The surface that this binder covers on tail tube terminase is an exposed sheet of largely aromatic and aliphatic side chains with some acidic ones among them, bordered by loops and helical segments. The binder is a 70-residue minibinder that meets it with a helix, three strands and their loops. All structures and outcomes here are computed predictions, and none has been checked by experiment.

Target sequence: MIASASARIAIVNSMKALLANTLDGTNPEFTTNLDGLVSSLPKRFEDIKEFPYVVIYPGDESFEYLPSAQQWSYFDVSILIYTRQADDEDRLIEQESLISDIKTLLDMNPKIRYNVTSSGENIPMHTTDVKVGSVSTDKGLFAPFGFAELTLTVKYQPMRRVFNE

Starting binder: SLTAEEAAEYALKWAKKYAPESEKADFRGEARFRENYGYEWWEVRVSTYNKKGEHVGLIIFLYPVDDVLN

Predicted structure:
């Protein structure tokens, strides 16, 4: 688990690890294997050489401030799923299996553990909730390629620093 | 470096290349600037519509701002 001063970076890194380490062909509750092909950095579609390829794609964030000097953060994230299969049925089955496994895994893990680096120390934290909002696909239009987007919102409480130093 | 118009045009050409002839829907893509972790890129969401104007598919292309058109 890679720590960061940025909670957003730390959460994305933890999601990447969660997907890659769980969807690895060894868990009988899941049918897909990502073979570690999960990234948080964008790549040109033309440069994707190995499939399936999953991108954890951070979006916008909004905040709700509380009177107690605490706040809620609502961090939008998309999971982008790129696939390639020559056979139409295989392509559909793979895409639908990936969507199902990833959504199930996220539904099972609303409290994602992450570490924030503060003053040289790793501080363990966890998200409050992870909610999948929608699924959109290419609808099979771009054979032999497939695409899906799962949108989600991560709710977490950012660490508000009160400096006495 | 790529402009928003160049990124959108490139993504649409790519999407139209792979769409089957019988499914020549109206492709519409708009490039949105994105920045994360010090990386800058264009997000192009290519939406496909049928003749009735119904949304039938989505593909997202990501292009680093420093990319060169092929």
């Amino acid at each position: 688990m890679i720590a960061s001063a940025s909670a957003r970076i730390a959460i994305v890194n933890s999601m990447k690890a969660l997907l890659a380490n769980t969807l690895d062909g060894t868990n009988p509750e899941f049918t897909t294997n990502l073979d570690g092909l999960v990234s948080s950095l964008p790549k040109r579609f033309e440069d994707i050489k190995e499939f399936p390829y999953v991108v954890i794609y951070p979006g916008d964030e909004s905040f709700e401030y509380l009177p107690s000097a605490q706040q809620w953060s609502y961090f939008d994230v998309s999971i982008l799923i790129y696939t390639r299969q020559a056979d139409d049925e295989d392509r559909l089955i793979e895409q639908e299996s990936l969507i199902s496994d990833i959504k199930t895994l996220l539904d099972m893990n609303p409290k994602i553990r992450y570490n924030v680096t503060s003053s040289g120390e790793n501080i363990p934290m966890h998200t409050t909730d992870v909610k999948v909002g929608s699924v959109s696909t290419d609808k099979g239009l771009f054979a032999p390629f497939g695409f899906a987007e799962l949108t989600l919102t991560v709710k977490y409480q950012p660490m508000r620093r009160v400096f006495n130093e | 470096s790529l402009t928003a118009e160049e990124a959108a045009e490139y993504a649409l050409k790519w999407a139209k290349k792979y769409a089957p002839e019988s499914e020549k829907a109206d492709f519409r893509g708009e490039a949105r600037f994105r920045e994360n972790y010090g990386y800058e890129w264009w997000e192009v969401r290519v939406s496909t519509y049928n003749k009735k104007g119904e949304h039938v598919g989505l593909i997202i292309f990501l292009y680093p701002v420093d990319d060169v058109l092929n």

In the starting model, the binder's third strand pairs with the target through backbone hydrogen bonds from binder L58 to target T137 and D138. The binder's second strand crosses target Y57 and E149, and its helix lies against target F45, E46 and F142. This design is the first baseline. Each trial makes one replacement in the baseline, which changes only when a variant ranks higher.

Trial 1, W41F, is predicted to bind far worse. In the binder's second strand, W41 rests against target P42 and Y57 and forms a hydrogen bond to that tyrosine. The variant cannot be placed reliably on the target. Phenylalanine is smaller and lacks the indole NH, so lost surface, the lost bond or both may be responsible.

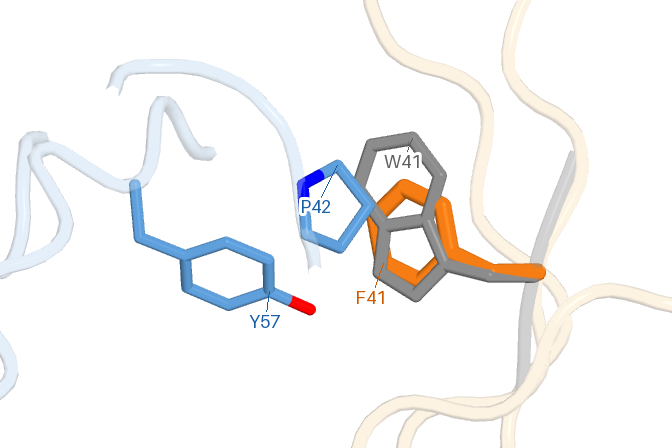
W41F laid onto the baseline pose near target P42 and Y57, with the old side chain gray, the new one orange and target residues blue. These views use one predicted model apiece and draw its polar contacts as dashes; only those that persist from model to model count as bonds in the text.

Trial 2 makes L62M, which ranks much lower. Binder L62, in the third strand, shares target P42 and Y57 with binder W41. Methionine is also hydrophobic, yet it yields no dependable complex. This patch may prefer a compact, branched side chain to a longer, flexible one.

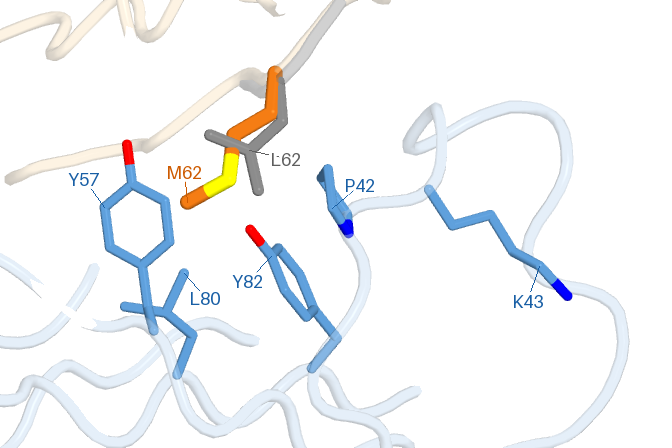
L62M overlaid on the baseline pose beside target P42, Y57 and L80.

In trial 3, F61N is expected to hurt badly. Binder F61 extends from the third strand to target F45, and with asparagine the binding mode becomes uncertain. A small polar amide is probably a poor substitute for a ring in this aromatic contact.

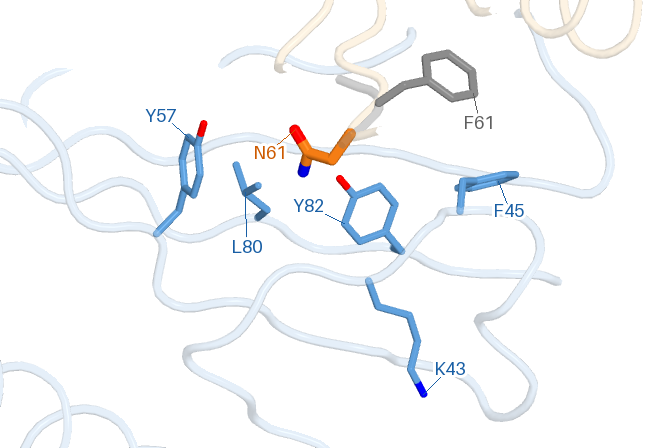
F61N placed on the baseline pose with target K43, F45 and Y82.

Trial 4, A19W, gives a much poorer predicted binder. Binder A19 sits in the loop after the helix and only grazes target L141 and F142. The variant has no trustworthy placement. Although these neighbours are hydrophobic, there may be too little room for an indole.

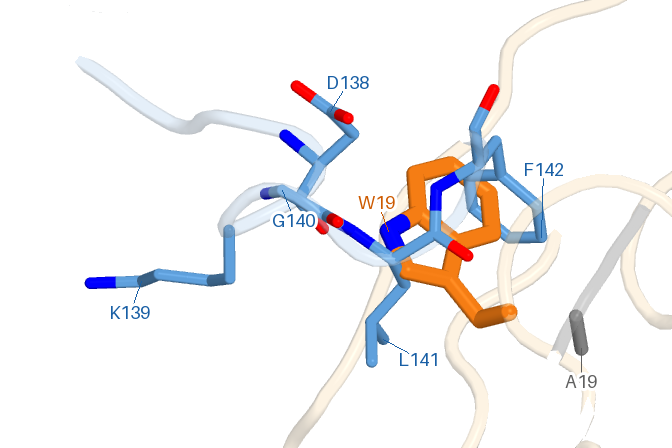
A19W on the baseline pose, next to the target loop from D138 to F142.

With L62I, trial 5 ranks about level with the baseline. Isoleucine keeps the contact with target P42 but gives up target Y57, while the backbone of binder V68 gains a hydrogen bond to target R44. Set beside methionine, this supports a preference for branched aliphatic side chains. The baseline keeps L62.

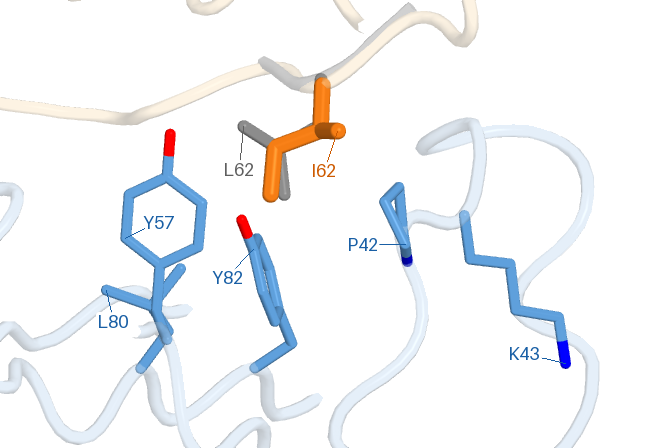
L62I among target P42, Y57, L80 and Y82.

Trial 6, F27I, is expected to make little difference. Binder F27, in the first strand, touches target F142, whereas isoleucine has no lasting contact with the target. The bond from binder V68 to target R44 appears here too. The ring's contact seems either dispensable or compensated, and F27 stays.

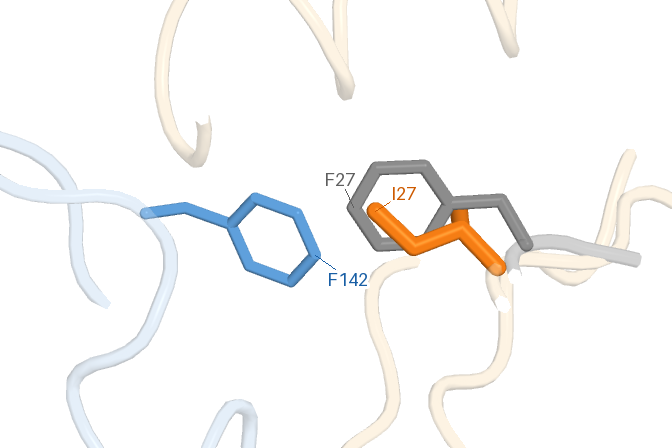
F27I beside target F142.

R45N, in trial 7, is far inferior by the score. Binder R45 reaches from the second strand to form a salt bridge with target E149. Asparagine is neutral and much shorter, and the model no longer settles on a complex. A positive partner for this glutamate appears to matter.

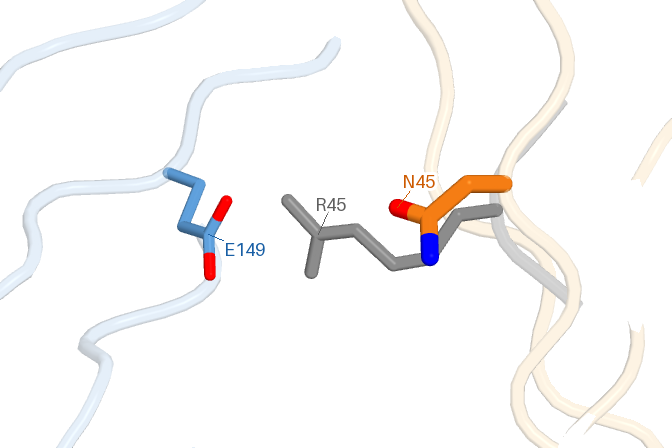
R45N superimposed on the baseline pose opposite target E149.

Trial 8 makes W14E and is predicted to bind much worse. On the binder's helix, W14 lies against target F45 and E46. No reliable arrangement emerges with glutamate, plausibly because it offers little to the ring and puts a negative charge beside another.

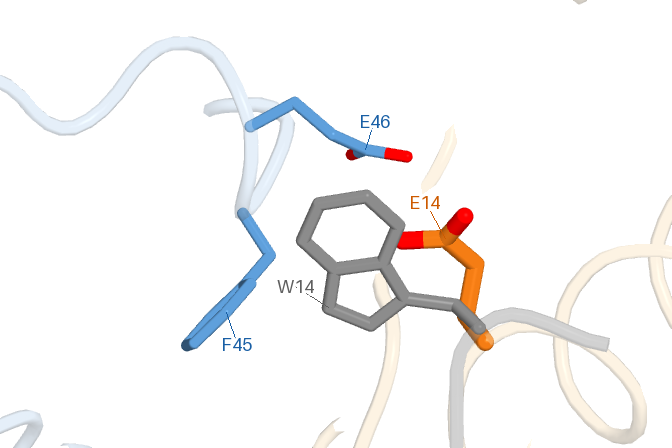
W14E laid onto the baseline pose at target F45 and E46.

In trial 9, G57D ranks far lower. Binder G57, in the third strand, skims target T137, D138, K139 and L141, and the variant's position on the target is unresolved. An added side chain could crowd the adjacent backbone pairing, and an acidic one could also repel target D138.

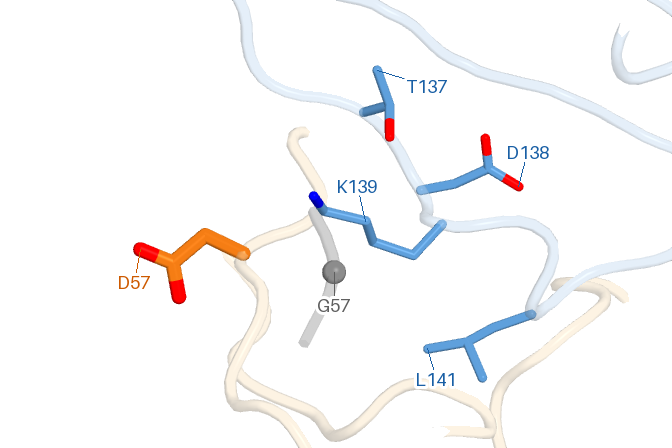
G57D on the baseline pose with target T137, D138, K139 and L141.

Trial 10, W14I, is a better predicted binder. Isoleucine only brushes target F45 and E46, where tryptophan makes fuller contact, but binder Y18, a helical turn away, now settles against target F45. A smaller, uncharged side chain may let the helix seat more comfortably without the apparent penalty of glutamate. W14I enters the baseline.

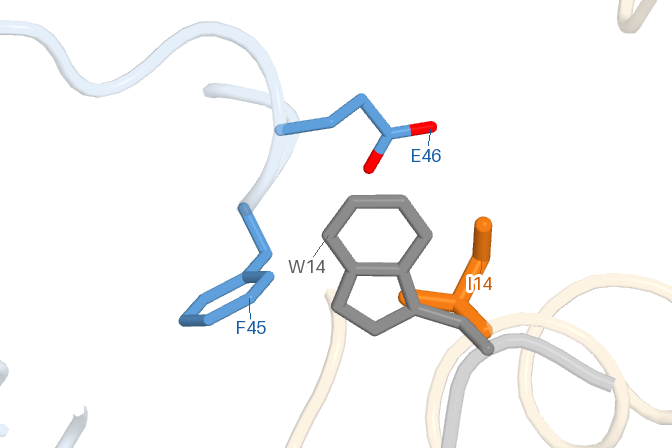
W14I facing target F45 and E46.

I59Y, in trial 11, is expected to hurt considerably. Binder I59 fits against target F142 and F147 from the third strand. Tyrosine leaves no credible binding mode, which suggests that this aromatic niche cannot take its extra bulk or its hydroxyl.

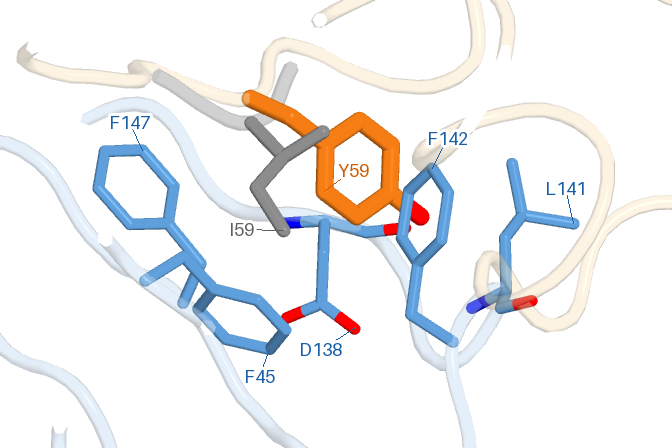
I59Y overlaid on the baseline pose among target F45, F142 and F147.

Trial 12, I60T, is predicted to bind about as well as the baseline. Binder I60, also in the third strand, contacts target L80, F147 and E149, and its backbone hydrogen-bonds to target Y82. Threonine preserves this, except that it meets E149 with a hydrogen bond. Elsewhere, binder R34 gains contact with target G59, and binder Y37 with target N13. The similar branched shape seems sufficient, but brings no advantage, so I60 remains.

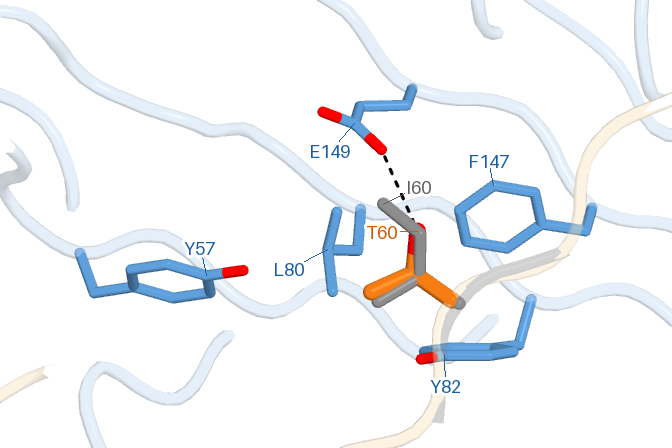
I60T with target L80, Y82, F147 and E149.

In trial 13, I14R is greatly inferior by the score. The light contact of binder I14 with target F45 and E46 gives way to an ill-defined complex, although arginine could in principle pair with that glutamate. Both charges fare poorly here, so charge repulsion alone is an incomplete explanation, and the position probably needs a nonpolar side chain.

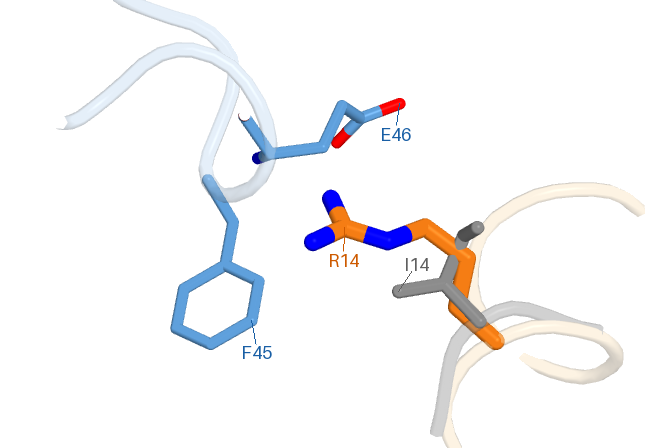
I14R placed on the baseline pose near target F45 and E46.

Trial 14 makes I60P, which ranks much lower. Proline retains target L80 and the backbone bond to target Y82, but loses target F147 and E149. Binder L58 also comes away from F147, and a salt bridge gained between binder R32 and target D60 does not make up the difference. Proline likely distorts the strand where it covers F147.

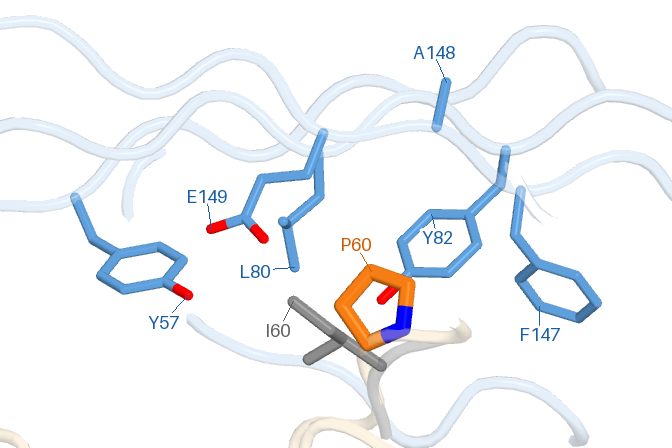
I60P near target L80, Y82, F147 and E149.

I60R, in trial 15, is a far poorer predicted binder. Arginine keeps the contacts with target L80, F147 and Y82 and forms a salt bridge to target E149, and binder R32 again pairs with target D60. However, binder R45 loses its own bridge to E149. The arginines may compete for the same carboxylate, which would fit the tolerance of small, neutral threonine here.

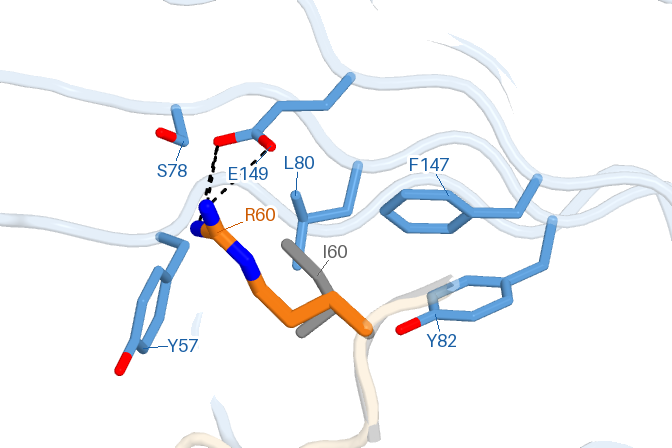
I60R alongside target L80, Y82, F147 and E149.

Trial 16, A19I, leaves the ranking essentially unchanged. Like alanine, isoleucine makes only glancing contact with target L141 and F142. This binder loop position seems to accept moderate bulk, short of tryptophan, without profiting from it. A19 is kept.

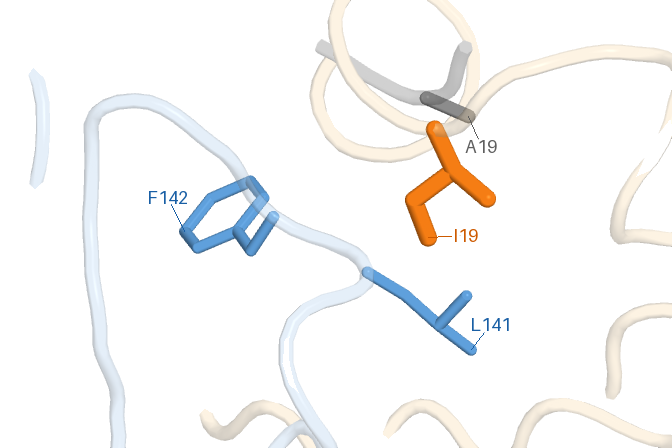
A19I next to target L141 and F142.

In trial 17, Y37D is expected to help. Binder Y37, in the loop between the first two strands, touches target I9 and hydrogen-bonds to target N13. Aspartate keeps the I9 contact and loses the bond, while binder R34 comes against target G59 and binder P64 against target P42. The residue's own contacts do not explain the gain, though a shorter side chain may let the neighbouring strands sit closer. Y37D is carried forward, making the baseline W14I+Y37D.

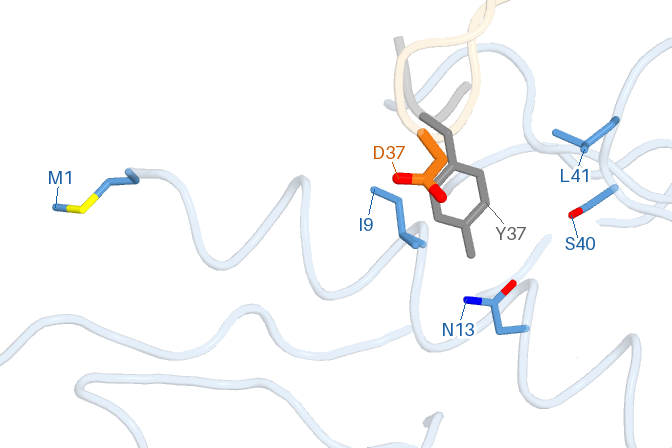
Y37D with target I9, N13, S40 and L41.

Trial 18, A25Y, is predicted to bind better. Binder A25, in the loop before the first strand, has no persistent contact with the target. Tyrosine reaches target L141, and binder P20 gains contact with target F142, although binder L58 loses touch with target E149. The ring probably helps by covering hydrophobic surface that alanine cannot reach. A25Y joins the baseline.

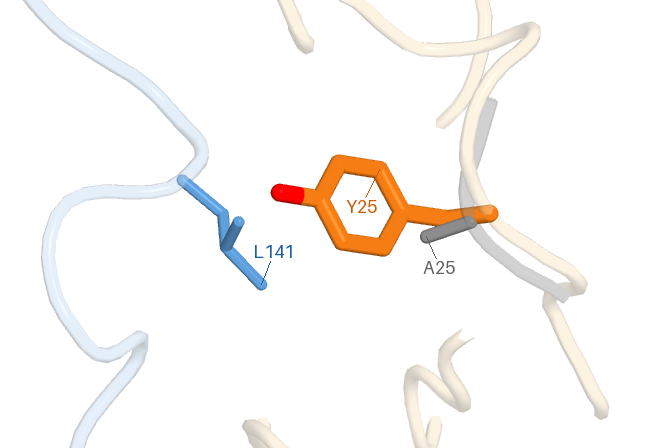
A25Y beside target L141.

L62D, in trial 19, ranks far lower. In the baseline, binder L62 nestles among target P42, Y57 and L80. With aspartate the binder adopts a different pose, in which D62 forms a salt bridge with target K111 and a backbone hydrogen bond to target H126. Burying a carboxylate in the original hydrophobic patch is presumably too costly, and L62 is retained.

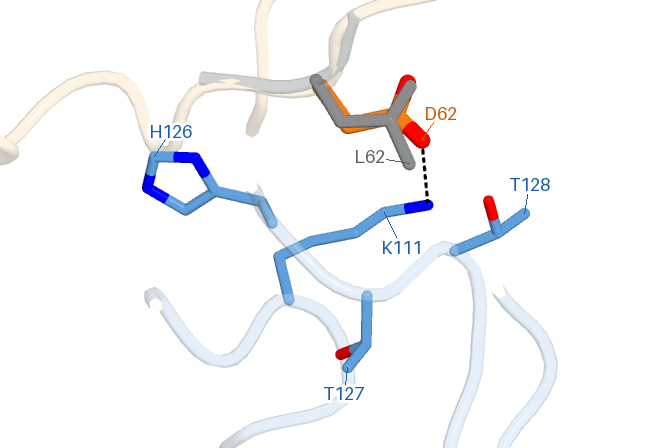
L62D with the earlier binder laid onto the new pose, near target K111 and H126.

The best design of the series is W14I+A25Y+Y37D. It ranks far higher than the start, and its interface is predicted with confidence.

Final binder: SLTAEEAAEYALKIAKKYAPESEKYDFRGEARFRENDGYEWWEVRVSTYNKKGEHVGLIIFLYPVDDVLN

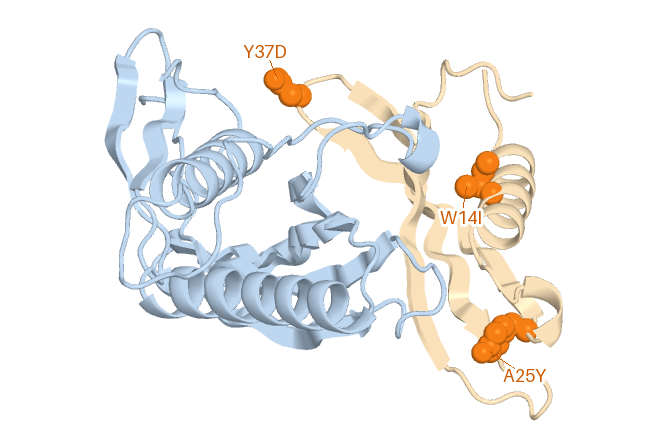
The whole final complex, with the target pale blue, the binder pale orange and the side chains that differ from the start as orange spheres.

For this target, the predictions favor a binder strand that pairs its backbone with target T137 and D138 and presents closely fitted, mostly hydrophobic side chains. On the binder, that means glycine at 57, isoleucine at 59 against target F142 and F147, isoleucine or threonine at 60, phenylalanine at 61 against target F45, and leucine or isoleucine at 62 against target P42. In the adjacent strand, they favor binder W41 on target P42 and Y57, and binder R45 as the partner of target E149.

Around this core, the preferred binder residues are a compact nonpolar one such as isoleucine at 14, tyrosine at 25 to cover target L141, and aspartate over tyrosine at 37. Binder positions 19 and 27 both accept isoleucine with little predicted change.

The models disfavor charge at binder positions 14, 57 and 62, large rings at 19 and 59, proline or arginine at 60, and asparagine at 45 or 61. Even the conservative replacements W41F and L62M carry a heavy predicted cost, so the centre of this surface appears to need the matching shape as well as the matching chemistry.